A binder to this hemerythrin family protein from Desulfomicrobiaceae faced a mixed chemical problem. The site was a helical surface on which leucines lay among carboxylates, amides and hydroxyls, so covering the greasy side chains also meant accommodating polar neighbours that would otherwise bond to water.

The target sequence: MLQSFPVEWEPHFATGIPSVDEQHQKLIAILNDLAATVEAGPTHKQLLDIVAQLADYAQYHFADEERIMEAMDYAEMDEHRLEHQTFINQIELFDLDAILATEGLAAEMLHYLKTWLCDHILGIDQRLGQAWARHHATGREAT

The starting design, a 90-residue minibinder: QIRKKIYELYNKFYKKLYSKAKRILKDLDDDDDDDDDDDDRRRLIKKLKKVLKILRFLNKFFFFLMRNPDKITEESVDAFAAIFEYMAEQ

Predicted structure:
Amino acid sequence: MLQSFPVEWEPHFATGIPSVDEQHQKLIAILNDLAATVEAGPTHKQLLDIVAQLADYAQYHFADEERIMEAMDYAEMDEHRLEHQTFINQIELFDLDAILATEGLAAEMLHYLKTWLCDHILGIDQRLGQAWARHHATGREAT
Amino acid sequence: QIRKKIYELYNKFYKKLYSKAKRILKDLDDDDDDDDDDDDRRRLIKKLKKVLKILRFLNKFFFFLMRNPDKITEESVDAFAAIFEYMAEQ
Repeated sequence: MLQSFPVEWEPHFATGIPSVDEQHQKLIAILNDLAATVEAGPTHKQLLDIVAQLADYAQYHFADEERIMEAMDYAEMDEHRLEHQTFINQIELFDLDAILATEGLAAEMLHYLKTWLCDHILGIDQRLGQAWARHHATGREAT
Repeated sequence: QIRKKIYELYNKFYKKLYSKAKRILKDLDDDDDDDDDDDDRRRLIKKLKKVLKILRFLNKFFFFLMRNPDKITEESVDAFAAIFEYMAEQ
């Protein structure tokens, strides 16, 4: 059932931005811990604790990415922020579902979070990494 | 670009519905024992469950479109907007 876990870091996941790549690896590690917890038949508290850990780290990570985008005057910053907001929205919805004890929540949550995170890293974050590399190449030439 | 448009619509509807859910939660959390009865709390919980069902549908529909980009057309985006404009006003 969780045969798509663990998600393993691969070289093509790298954006080239060292802090972002470190944080992506941490997010993947937390997601894999959530998957292992779900497979082991978690208590409600165990599940909520890992989801809260993921949410806290994701908010920190998105804030850091957005500061990088601001510093670069990144052309796609508005779209990127909107995608970050969709992740926050889904975590918020899972919190509401947990309050109401929604059946089947753990499996649905895990599938969504994995798919979203991998699509984000391999899609829009790759474009951020490419722009970051160009921005720093231009700065080297000026100096 | 039609992909950016669906993101904007999704976040617009999510913000509206989530704000409604938060107001309901605030009303439940601000309860003092002297002003509340069980019928009012039960009504608020039922209303919250209804809003949550709409939010789950919104997220599932949006997620389906993102994983099936060939289904993202001007017609399907217009349908998305019409459905959730109606649902958000109920």

Every structure and binding outcome here was computed, and none was measured. Residues numbered 78 and above in this account belong to the target, and lower numbers to the binder.

At the start, the binder's first helix laid Tyr7, Tyr10, Asn11, Tyr14 and Tyr18 along the target from Glu83 to Leu96. Its second helix covered Leu93, Leu96 and Leu100 and reached across to Tyr112 and Asp119. A script chose the changes, and each candidate was built on and compared with the incumbent, the best design so far.

Introducing Tyr14Asn, Arg56Met, Asn59Met and Lys60Asn gave a decline in predicted binding. The old side chains had supplied hydrogen bonds to the target's Asn89, Gln90 and Glu92, and salt bridges to Asp97 and Glu108. Without them the binder settled differently, with both methionines against Tyr112 and its neighbours. Those polar links may have set the register of the helices, though no single change could be blamed.

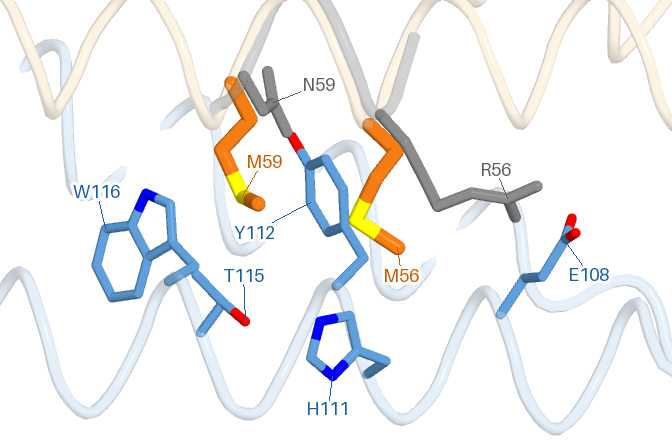
Arg56Met and Asn59Met near target His111, Tyr112 and Trp116, with the old binder laid onto the new pose, old side chains gray, new ones orange and target residues blue. These views use one predicted model apiece and draw its polar contacts as dashes; the text counts only contacts that most of the models share.

The Phe63Asn candidate's modelled grip was about as tight as before, and the starting design stayed. On the second helix, a ring resting against the target's Tyr112 and Thr115 gave way to an amide hydrogen-bonded to Tyr112. The new bond plausibly made up for the lost packing.

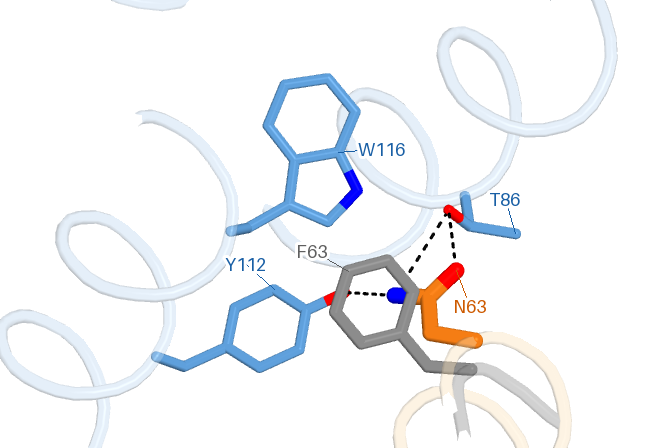
Phe63Asn near target Thr86, Tyr112 and Trp116, with the old binder laid onto the new pose.

Predicted binding strength for Tyr10Leu with Tyr14Glu seemed far lower than for the incumbent. Tyr10 had covered the target's Thr86, while Tyr14 had hydrogen-bonded to Glu92 and the Asn89 backbone. A glutamate near Glu92 might have been repelled, but no reliable pose emerged to check this against.

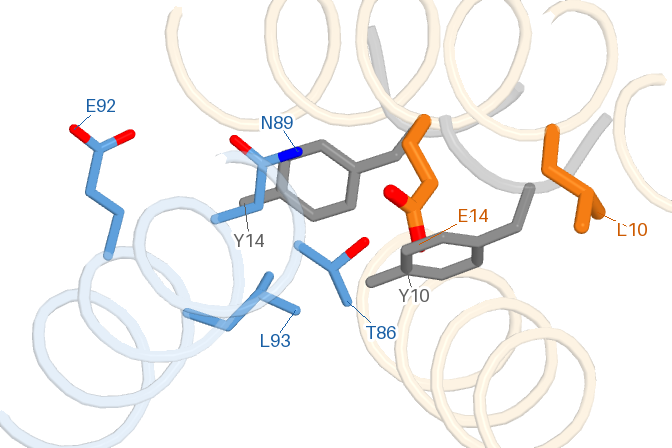
Tyr14Glu and Tyr10Leu near target Thr86, Asn89 and Glu92.

On a quick pass, Tyr10His, Tyr14Gln, Lys49Ile and Lys60Asn seemed to hurt computed binding. The same two tyrosines went, along with Lys60's salt bridge to the target's Glu108 and Lys49's glancing contact with Leu100. The binder could not be placed with confidence, so what the replacements did remained unknown.

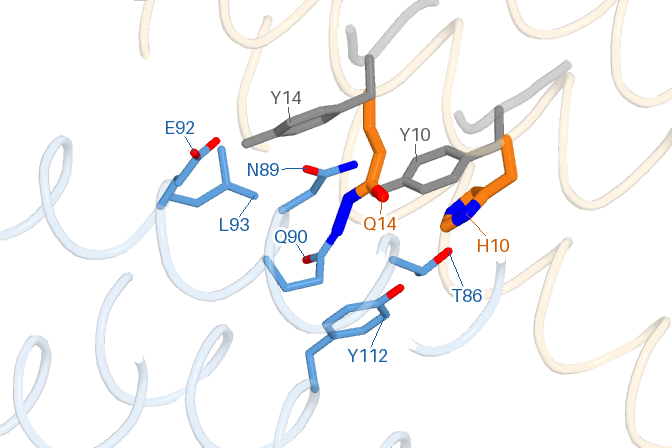
Tyr14Gln and Tyr10His near target Thr86, Asn89, Gln90 and Glu92.

Introducing Tyr18Phe, Arg56Ala, Asn59Gln and Met66Arg improved predicted binding, and this candidate became the incumbent. Met66 had lacked a steady partner, whereas Arg66 bridged the target's Glu83 and Asp119 and lay against Trp116, a natural setting for a long, cationic side chain. Phe18 kept the tyrosine's packing, Gln59 exchanged a hydrogen bond for packing against Gln90 and Tyr112, and Ala56 gave up the Asp97 salt bridge. Arg66 looked the likeliest contributor, but it was never tested alone.

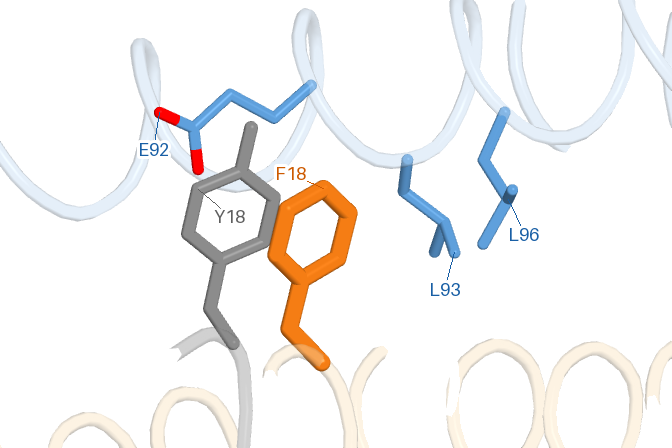
Tyr18Phe beside target Glu92, Leu93 and Leu96.

With Tyr14Ser and Asp38Glu, the modelled grip was tighter than before, and both were carried forward. Ser14 lost the tyrosine's hydrogen bonds but still touched the target's Asn89. Nearby, Phe18 left Leu96 for Asn89 and Leu93, and Asn11 gained a hydrogen bond to the Leu82 backbone. Position 38 made no lasting contact in either form, which suggested that the smaller residue at 14 let the first helix seat better.

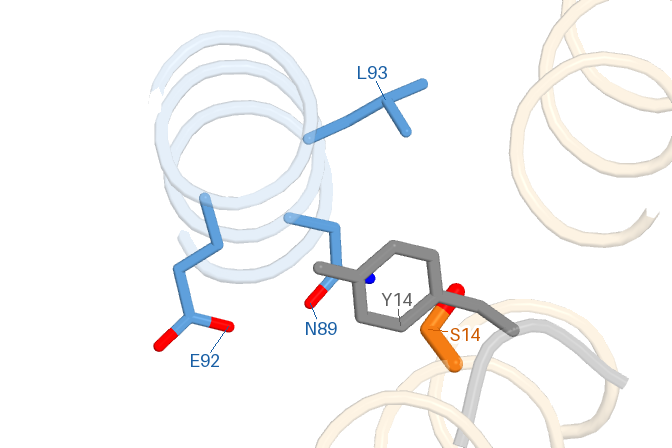
Tyr14Ser beside target Asn89, Glu92 and Leu93.

Computed binding strength for Phe18Val came out far below the incumbent's. The ring had spanned the target's Asn89, Glu92 and Leu93, whereas valine only grazed that stretch, probably for lack of reach. Packing also thinned at binder positions 7, 10 and 14, and new polar contacts with Asp78 and Gln90 did not compensate.

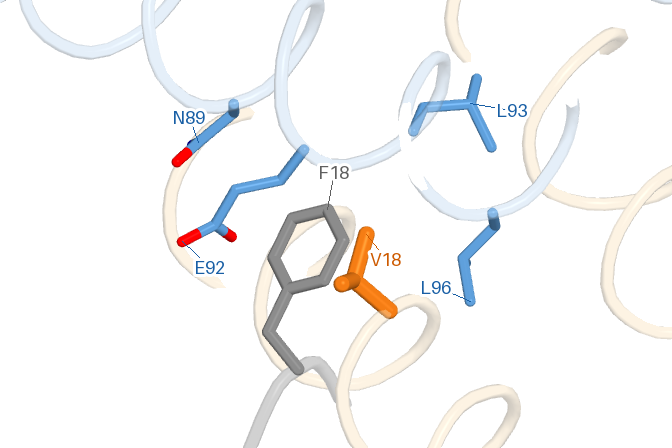
Phe18Val beside target Asn89, Glu92, Leu93 and Leu96.

At a glance, Tyr10Trp with Phe18Tyr seemed to hurt predicted binding badly. Both positions lost their packing against the target's Asn89, although Tyr18 gained a hydrogen bond to Glu92. Asn11 also lost its bond to the Leu82 backbone. The larger side chains may have unseated the first helix, but their effects could not be separated.

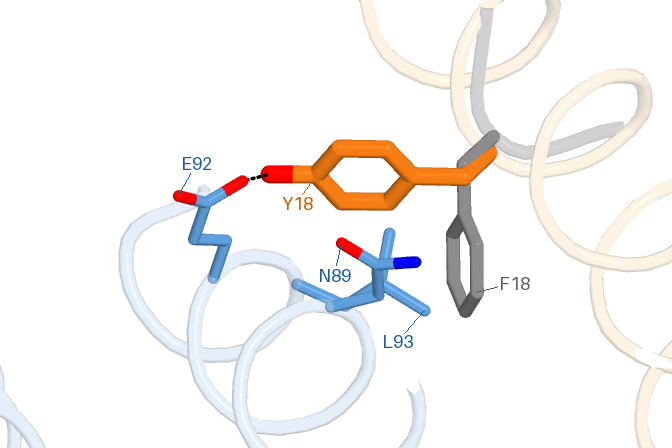
Phe18Tyr near target Asn89, Glu92 and Leu93, with the old binder laid onto the new pose.

Introducing Tyr7Arg and Ala21Leu brought a steep decline in predicted binding. Tyr7 had lain across the target's Leu82, Glu83 and Thr86, hydrogen-bonding to Glu83, and Ala21 had sat against Leu96. Either the lost ring or crowding at 21 could have been responsible, and there was no trustworthy pose to decide it.

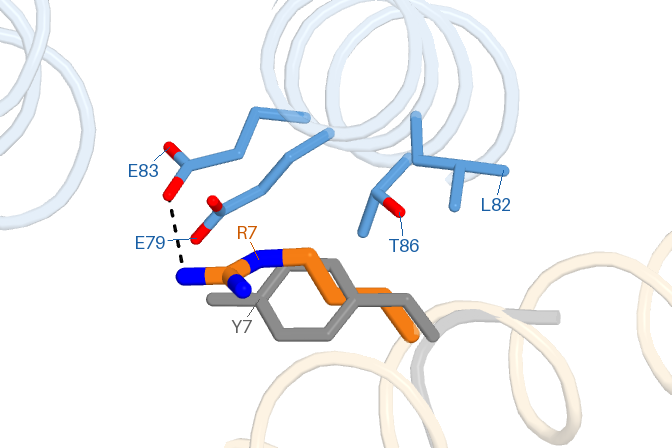
Tyr7Arg beside target Glu79, Leu82, Glu83 and Thr86.

With Tyr10Lys and Leu52Met, the modelled grip was far looser than before. Tyr10 had covered the target's Thr86 and Asn89, and Leu52 had nestled among Leu93, Leu96, Leu100 and Leu105. More flexible side chains may have weakened the packing of both helices, but the candidate's placement was too uncertain to tell.

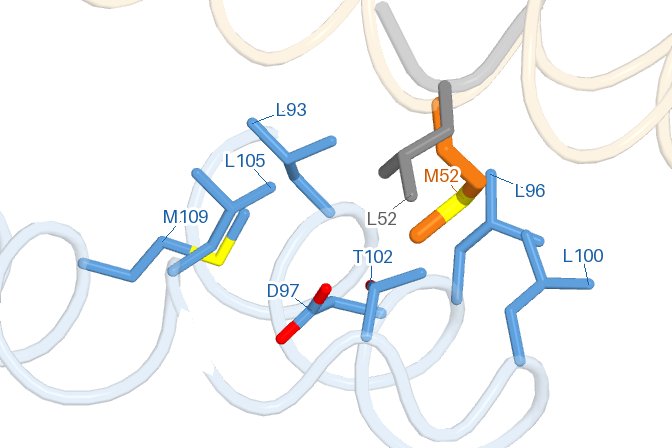
Leu52Met among target Leu93, Leu96, Leu100 and Leu105, with the candidate laid onto the earlier design's pose.

Predicted binding strength for Phe63Leu seemed far lower than for the incumbent. Phenylalanine had rested on the target's Tyr112 and Thr115, and leucine yielded no dependable pose. Since asparagine had been tolerated here, hydrophobicity alone was a poor explanation. Perhaps Tyr112 needed either a ring or a hydrogen-bonding partner, although the two changes were made in different backgrounds.

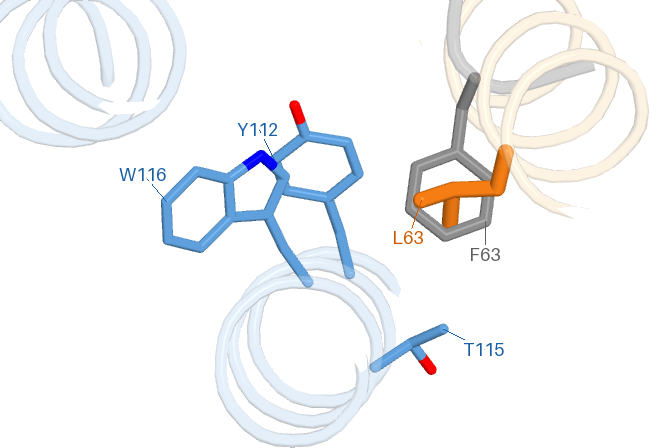
Phe63Leu beside target Tyr112, Thr115 and Trp116.

On a quick reading, Ala56Lys seemed to help computed binding, and it was kept. Alanine had scarcely reached the target's Leu93. Lysine laid its methylenes against Leu93 and Met109 and restored the Asp97 salt bridge once made by arginine, while Tyr10 and Gln59 gained hydrogen bonds to Gln90. Together these apparently outweighed the loss of some Leu52 packing and of Lys60's bridge to Glu108.

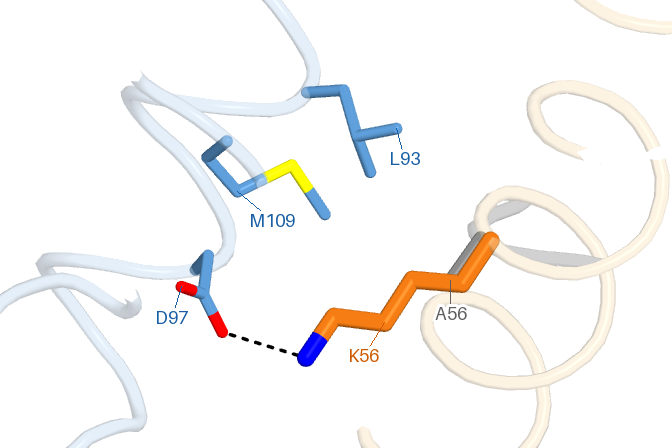
Ala56Lys beside target Leu93, Asp97 and Met109.

Introducing Glu8Asp and Asn11Leu lowered predicted binding. The shorter Asp8 all but lost the target's Leu82. Leu11 lay against Gln85 and Thr86 but could not reproduce asparagine's hydrogen bonds to Asn89 and the Leu82 backbone, and either loss could have mattered.

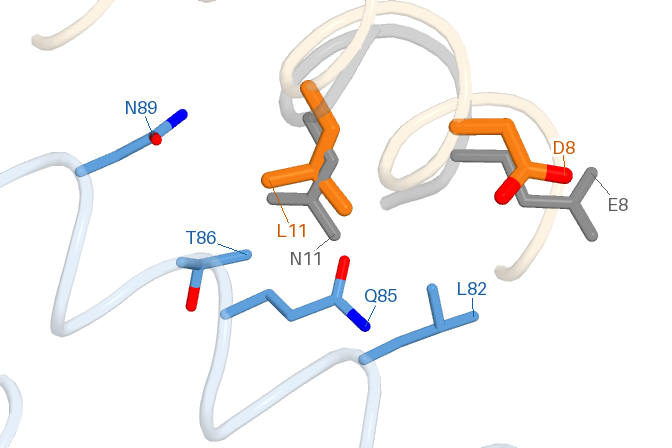
Asn11Leu and Glu8Asp beside target Leu82, Gln85, Thr86 and Asn89.

The Lys4Met candidate's modelled grip was neither clearly tighter nor looser, and the incumbent stayed. Both side chains leaned on the target's Leu82 from the beginning of the first helix, suggesting that this contact used the chain's nonpolar length more than its charge.

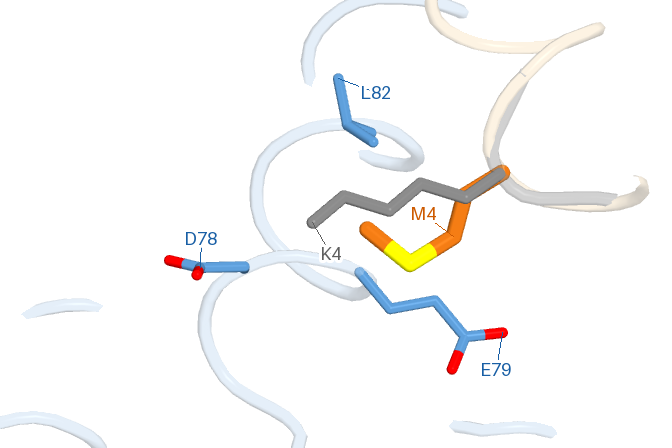
Lys4Met beside target Asp78, Glu79 and Leu82.

Computed binding strength for Tyr7Gly seemed lower than for the incumbent. Removing the side chain erased the hydrogen bond to the target's Glu83 and left only a brush with Leu82. The pose shifted, and Lys4 and Glu8 came away from Leu82 too. The ring probably anchored this end, though glycine also tends to destabilize helices.

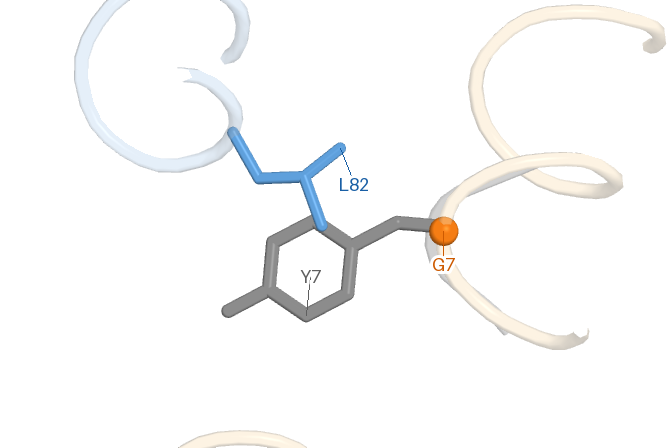
Tyr7Gly near target Leu82, with the old binder laid onto the new pose.

In brief, Glu8Asp, Leu25Arg, Gln59Met and Arg66Leu seemed to hurt predicted binding. Leu66 lay against the target's Glu79, Leu82 and Glu83 with no way to replace arginine's salt bridges, and Met59 lost the hydrogen bond to Gln90. In the shifted pose Asp8 lost contact, Arg25 touched Leu96 as well as Ile99, and Tyr7 let go of Glu83. This fitted a role for Arg66 without isolating it.

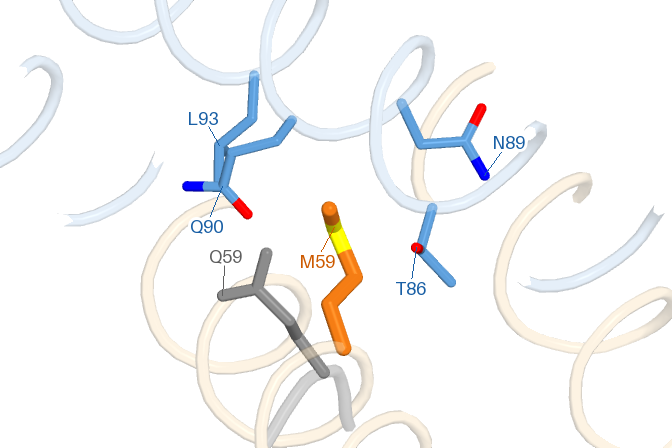
Gln59Met near target Asn89, Gln90 and Leu93, with the old binder laid onto the new pose.

Introducing Leu52Val produced no real shift in predicted binding, so leucine stayed. Valine lost contact with the target's Asp97 but still met Leu96 and Leu100, and Phe18 picked up Leu96 as Leu48 released it. This patch seemed able to accommodate a smaller branched side chain.

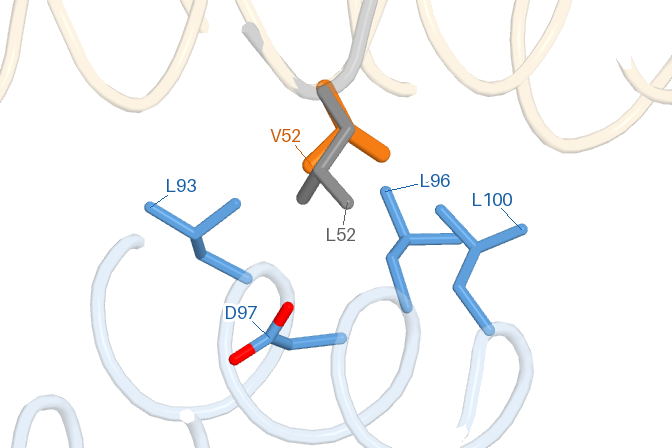
Leu52Val beside target Leu93, Leu96, Asp97 and Leu100.

The Asp27Ser candidate's modelled grip was much the same as before, and it was not adopted. Neither side chain at this first-helix position steadily engaged the target. Lys60 regained its salt bridge to Glu108 without evident benefit.

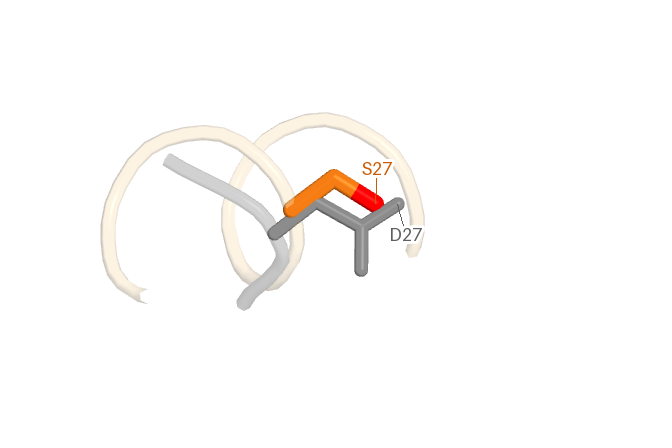
Asp27Ser, with no target residue close enough to be drawn.

Predicted binding strength for Lys22Arg with Leu52Val seemed level with the incumbent, which stayed. Arg22 formed a salt bridge with the target's Glu92, which lysine had only skimmed, and Val52 behaved as it had alone. The added ion pair may have repaid little more than the cost of shedding water.

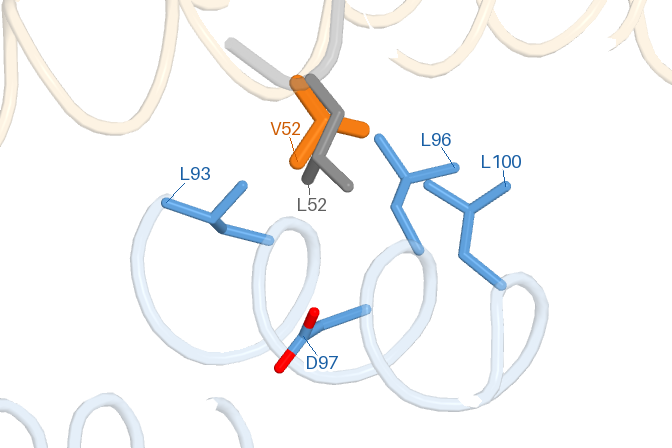
Leu52Val near target Leu93, Leu96, Asp97 and Leu100.

The best design overall was therefore the Ala56Lys candidate, which differed from the start by Tyr14Ser, Tyr18Phe, Asp38Glu, Arg56Lys, Asn59Gln and Met66Arg. It was predicted to bind far better than the starting design, with a confidently modelled interface.

Its sequence: QIRKKIYELYNKFSKKLFSKAKRILKDLDDDDDDDDDEDDRRRLIKKLKKVLKILKFLQKFFFFLRRNPDKITEESVDAFAAIFEYMAEQ

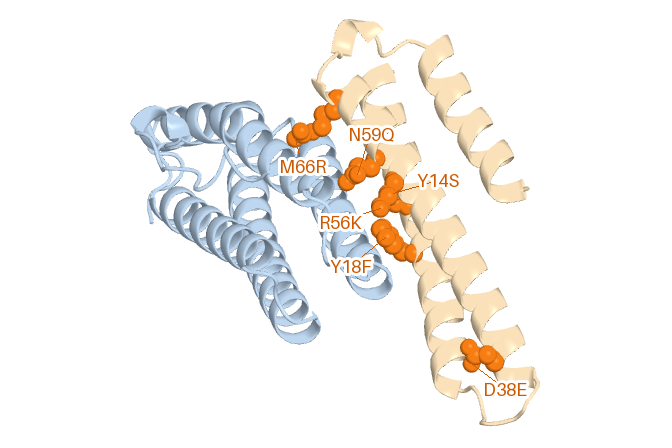
The whole final complex, with the target pale blue, the binder pale orange and side chains that differ from the start as orange spheres.

On the binder's first helix, the predictions favored Tyr7 over the target's Leu82 and Glu83, and Phe18 over Asn89, Glu92 and Leu93; shrinking either alone was costly. Combined changes gave weaker support to Tyr10 near Thr86, a hydrogen-bonding Asn11 and a small residue at 14.

On the second helix, they favored leucine or valine at 52 against the target's leucine patch, lysine over alanine at 56 to reach Asp97, and phenylalanine at 63 beside Tyr112, where asparagine was also tolerated in the starting design. Less certainly, they favored an amide at 59 facing Gln90 and arginine at 66 between Glu83 and Asp119. They disfavored leucine at 63 and most combinations that replaced polar partners with greasy side chains, while extra salt bridges to Glu79, Glu92 or Glu108 brought no evident gain.